The target is a cyclic nucleotide-binding domain-containing protein from Acholeplasma.

Target sequence: MNYELFEFSQEGYKSLMTYQNWRVAILNYIDDCSLDGLIYFEAHHETDEVFVLLDGSATLLFLDVNDEKSLSIEAVHLEKNKIYNVKKDVYHTQVLSIDAKLLIIEEDNTGDLNSTKYYIDSKLRTKIKEIL

Starting minibinder sequence: MTVDEARRLFRDAPDWAELERFIEQLDEHAANASPEDRARIEAAILRQIDRFARRHGYEGLSQ

All structures and binding outcomes described here were computed, not measured.

## Variant 1

D4E+Q25F+D27P+A44Y sharply reduced predicted binding relative to the starting design, the initial baseline. No reliable complex emerged. Binder Q25 had hydrogen-bonded to target K117, and A44 had grazed target D32 and I39. Tyrosine may have crowded that space, while proline may have disrupted helix 2.

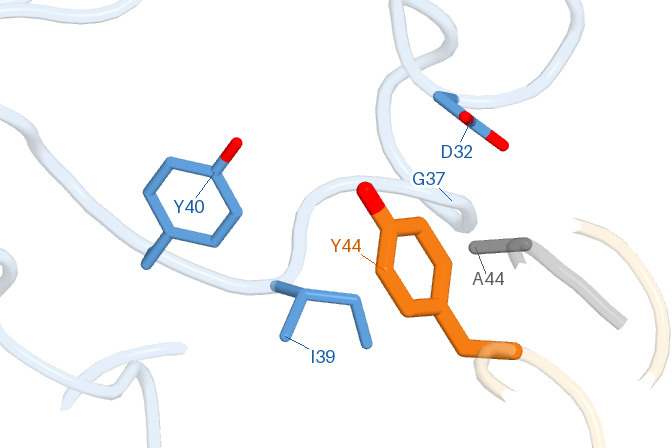
A44Y near target D32, I39 and Y40, with the old side chain gray, the new one orange and target residues blue. Dashes in these pictures mark polar contacts in a single prediction; the text goes by what most predictions agree on, which may be fewer bonds.

## Variant 2

F22Y+Q25L+L26V+A44L greatly underperformed in silico and gave no dependable pose. Binder F22, Q25 and L26 had all touched target K117, with F22 also meeting target Y40. Three neighbors of one lysine thus changed together while position 44 grew, obscuring the cause.

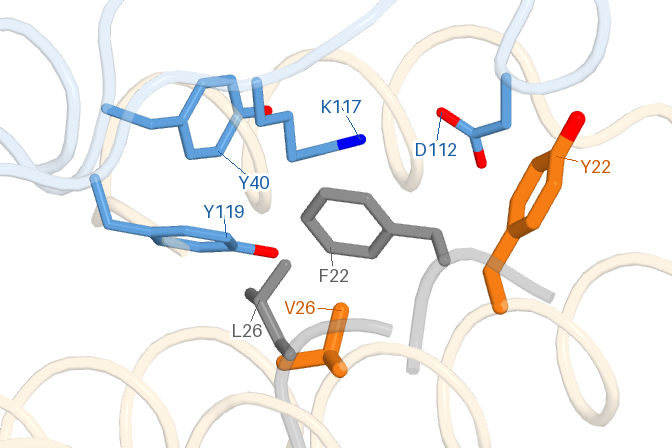
F22Y+L26V overlaid on the baseline pose, near target Y40, K117 and Y119.

## Variant 3

The predicted effect of Q25E+H29Q was strongly negative. Binder position 25 traded its contacts with target D112 and K117 for a hydrogen bond to target Y119, which Q29 touched as histidine had. Binder R21 lost target L113, and binder E18 approached target D112. Repulsion between those two acids may have contributed.

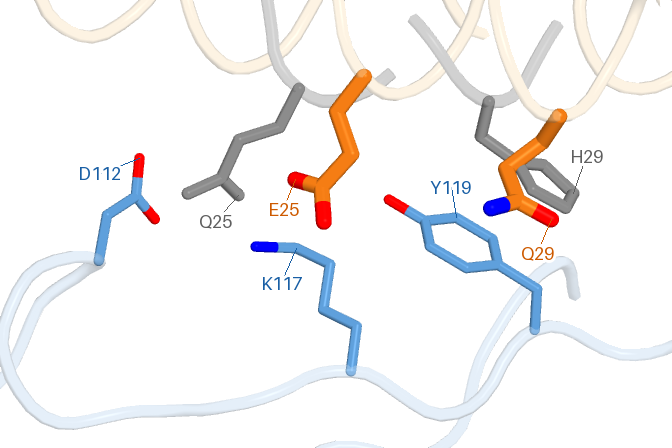
Q25E+H29Q with target D112, K117 and Y119.

## Variant 4

R11Y+E18S+R38K+A44Y was far inferior by the score, and its placement was uncertain. Binder R11 and R38 had made no stable target contacts, and E18 only a marginal one. Suspicion therefore fell again on the bulk of tyrosine beside target D32 and I39, though it was not tested alone.

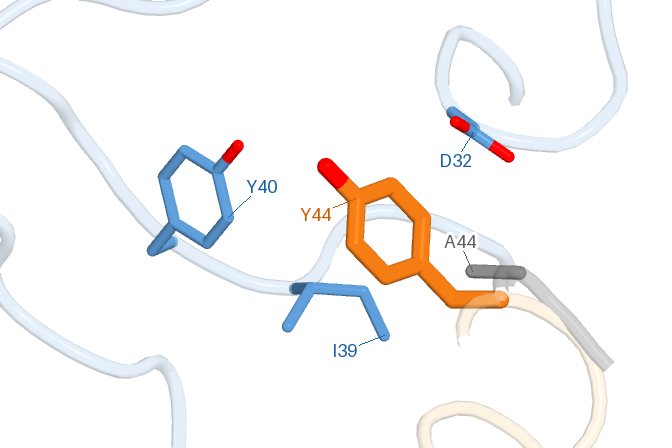
A44Y beside target D32, I39 and Y40.

## Variant 5

F22I+D37Y was predicted to diminish binding severely, with no credible pose. The pair removed the binder's aromatic ring from target Y40 and K117 and its salt bridge to target R125. Either loss could have mattered.

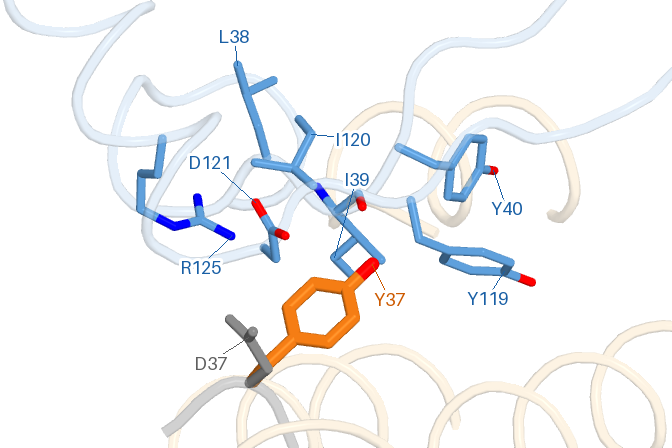
D37Y superimposed on the baseline pose, near target Y119, D121 and R125.

## Variant 6

With R47H+Q48F+R51H+R55E, predicted binding fell steeply and the complex was left undefined. Binder R47 had formed salt bridges with target D31 and D32, while R51 had hydrogen-bonded to the target backbone at E11 and Y13. Shorter, mostly neutral histidines and an added glutamate probably suited this acidic surface poorly.

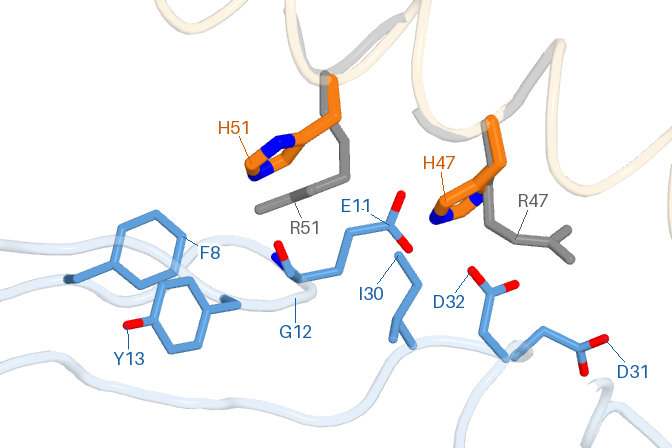
R47H+R51H overlaid on the baseline pose, near target E11, Y13, D31 and D32.

## Variant 7

R21Y+Q25R underperformed by a wide margin in silico and could not be placed reliably. Binder R21 had rested against target L113. At position 25, arginine replaced a hydrogen-bond partner of target K117 with a like charge, a plausible source of repulsion.

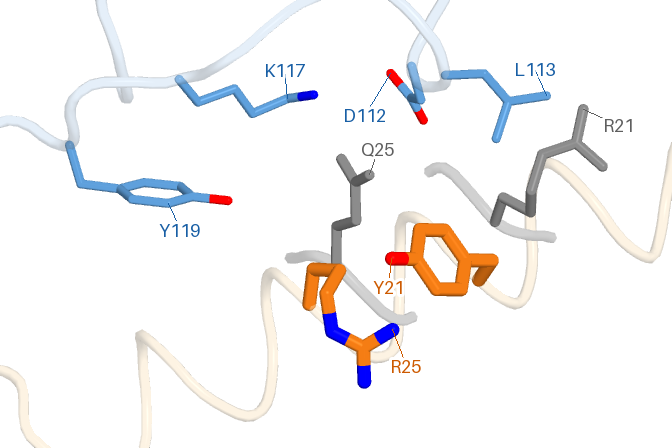
R21Y+Q25R with target D112, L113 and K117.

## Variant 8

R47K+Q48Y reduced predicted binding. Binder K47 kept the salt bridges to target D31 and D32 but lost arginine's close fit against target I30 and D31, and Y48 only brushed the surface. Helix 2 also lost contacts with target D112, L113 and K117, despite gains elsewhere. Preserving charge was apparently not enough.

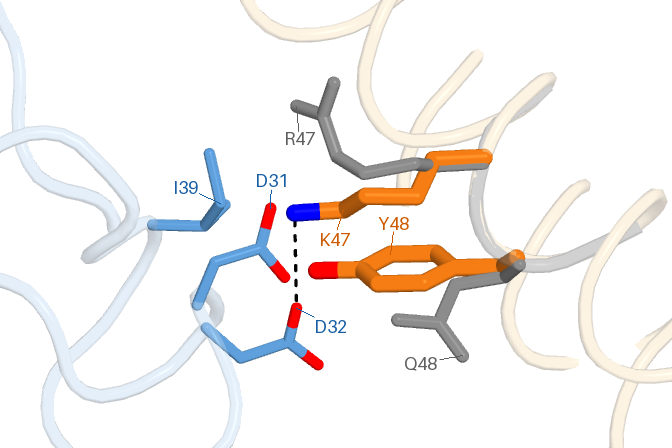
R47K+Q48Y near target D31, D32 and I39, with the old binder laid onto the new pose.

## Variant 9

For E18Q+R21K+R51A+R55H, the predicted effect was heavily negative, and no trustworthy pose was found. Alanine could not supply binder R51's hydrogen bonds to the target backbone at E11 and Y13. That was a likely cost, although binder position 21, beside target L113, changed too.

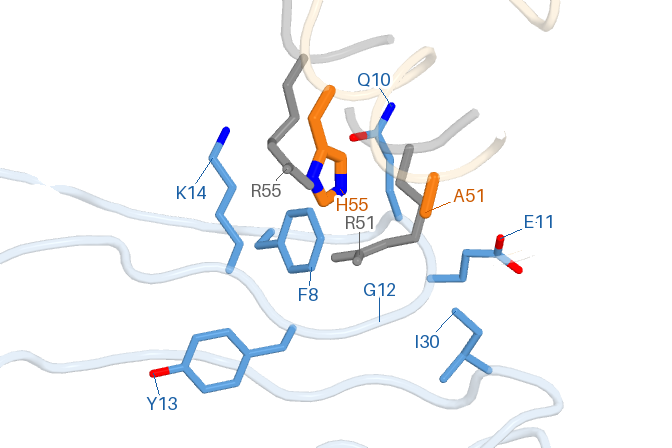
R51A+R55H near target E11, G12 and Y13.

## Variant 10

Q25M+L26Q+R47Q+R54Q proved much inferior by the score and lacked a settled pose. It neutralized binder R47 and R54, the salt-bridge partners of target D31, D32 and E11, and altered two neighbors of target K117. The damage may have been spread across both helices.

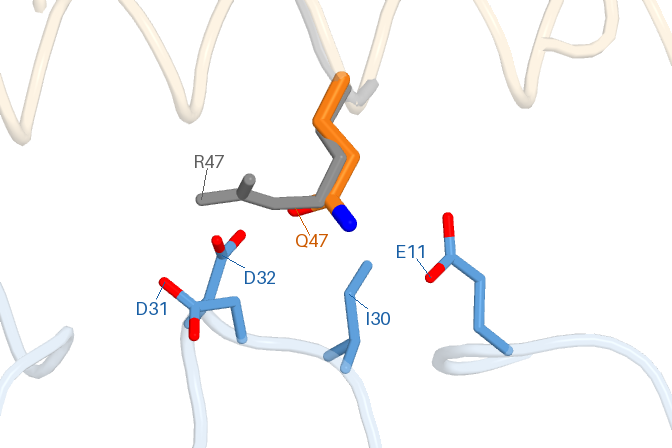
R47Q superimposed on the baseline pose, near target I30, D31 and D32.

## Variant 11

E18K+Q25E+R40F+A44V improved predicted binding and became the baseline. The binder shifted on the target. Its R40 had hydrogen-bonded to the backbone of target D36 but sat near the like-charged target R125. F40 lay against that arginine without repulsion. Binder V44 made firm contact with target I39, which alanine had only skimmed.

Binder E25 formed a salt bridge with target K117 and a hydrogen bond with target Y119. K18 had little contact with target D112, but it removed the acid that had approached this residue in variant 3, perhaps helping Q25E fare differently here. These gains apparently outweighed binder D37 losing its salt bridge to target R125 and nearing target D121. No single substitution could be credited.

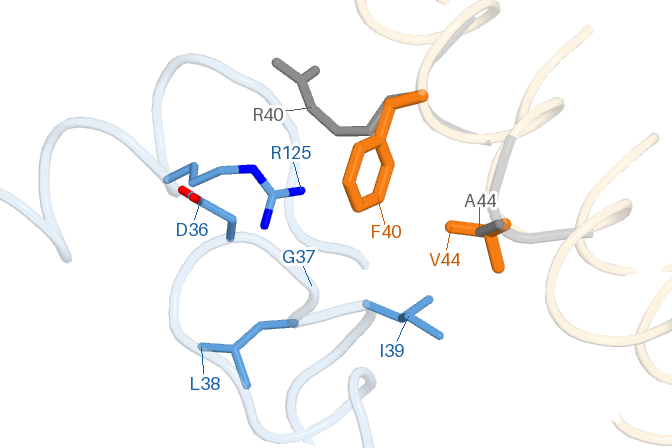
R40F+A44V near target D36, I39 and R125, with the old binder laid onto the new pose.

## Variant 12

Predicted binding dropped drastically with E25I+L26K+F40R+R47E, which had no reliable pose. Binder E25's salt bridge was removed, and two likely repulsions were introduced: arginine returned beside target R125, and glutamate faced target D31 and D32.

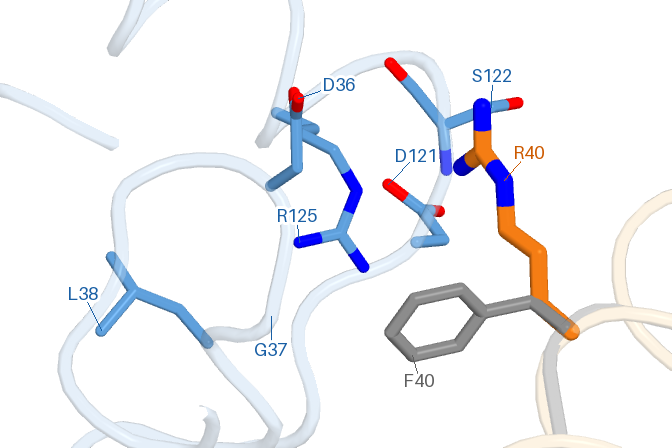
F40R overlaid on the baseline pose, near target D36, D121 and R125.

## Variant 13

F22I+F40I+R47Y+R51K fell far short of the baseline in silico, leaving the binding mode unresolved. Both binder phenylalanines lost their flat rings, which had met target Y40, K117 and R125. Tyrosine also could not replace binder R47's salt bridge to target D32, so several explanations were possible.

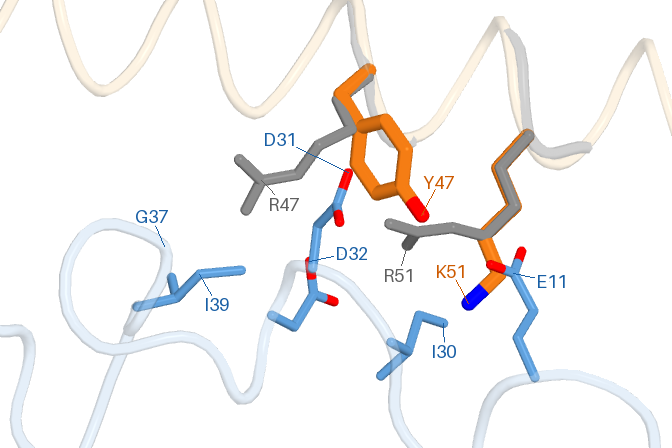
R47Y+R51K superimposed on the baseline pose, near target E11, D31 and D32.

## Variant 14

F40M+Q48E+R51K+R55K was predicted to weaken binding greatly and gave no convincing complex. In the baseline, binder Q48 hydrogen-bonded to target D32, R51 bridged target E11 and D32, and R55 paired with target E11. Glutamate probably repelled target D32, while the lysines offered fewer hydrogen-bond donors and methionine removed the ring beside target R125.

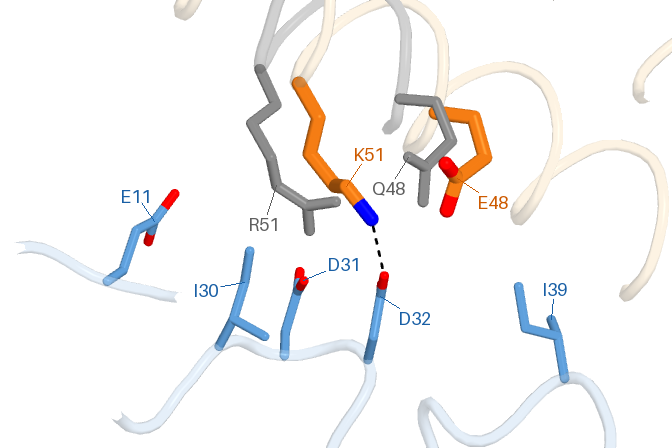
Q48E+R51K with target E11, I30 and D32.

## Variant 15

E25I+L26M was inferior by the score. Both new side chains touched target Y119, but binder position 25 lost its salt bridge to target K117 and its hydrogen bond to the tyrosine. Binder F22 also parted from target Y40 and K117. The new hydrophobic contact evidently did not compensate.

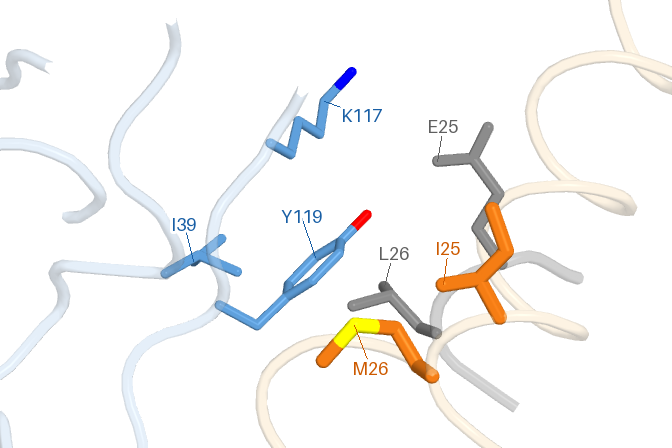
E25I+L26M with target I39, K117 and Y119.

## Variant 16

E25F+H29Q was predicted to boost binding, and it became the baseline. Binder F25 gave up glutamate's polar bonds but lay against both target K117 and Y119, whereas isoleucine had reached only the tyrosine. A broad ring can plausibly cover both a lysine's hydrocarbon stem and an aromatic neighbor. Binder Q29 kept its contact with target Y119.

Elsewhere, binder R21 gained a salt bridge to target D112 and regained target L113, while F40 reached target Y119. F25 and Q29 had each appeared in a poorer design (variants 1 and 3), so their value probably depended on the accompanying residues.

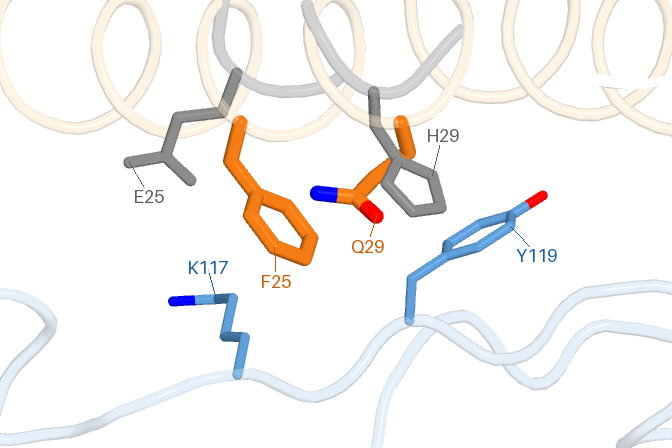
E25F+H29Q with target K117 and Y119.

## Variant 17

I41L+E59P left predicted binding essentially unchanged, and neither substitution was kept. Binder L41 touched target Y119 as isoleucine had, and loop position 59 still made no stable target contact. A new hydrogen bond from binder D37 to target Y119 brought no evident benefit.

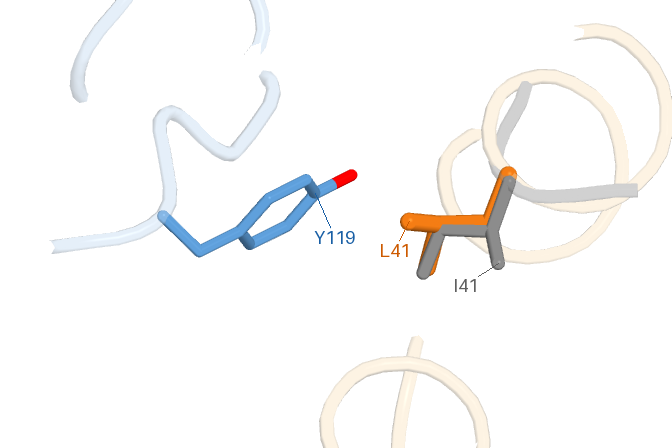
I41L beside target Y119.

## What the predictions favor

The best design was variant 16, which carried E18K+Q25F+H29Q+R40F+A44V relative to the start and had a confidently predicted interface.

Final sequence: MTVDEARRLFRDAPDWAKLERFIEFLDEQAANASPEDRAFIEAVILRQIDRFARRHGYEGLSQ

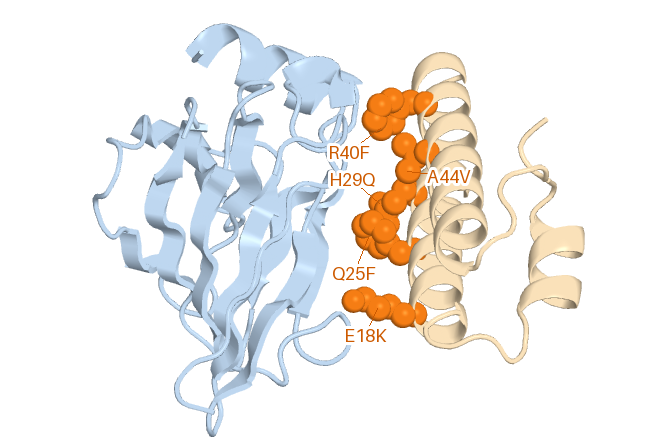
The final complex, with the target pale blue, the binder pale orange and side chains that differ from the start as orange spheres.

The predictions favored aromatic and aliphatic coverage of target I39, Y40, K117, Y119 and R125. Phenylalanines at binder positions 22, 25 and 40 supplied much of it, supported by Q29, isoleucine or leucine at 41, and a compact valine at 44. At the edges, binder R21 paired with target D112, and D37 hydrogen-bonded to target S122.

The acidic surface around target D32 favored positive charge and hydrogen-bond donors, supplied by binder R47, Q48 and R51. Every variant that replaced either of these arginines did worse, even with lysine.

The results argued against acids facing target D31 and D32, positive charges facing target K117 or R125, large residues at binder position 44, and replacing binder F22. Because substitutions were always tested in groups, these preferences remained inferences about combinations.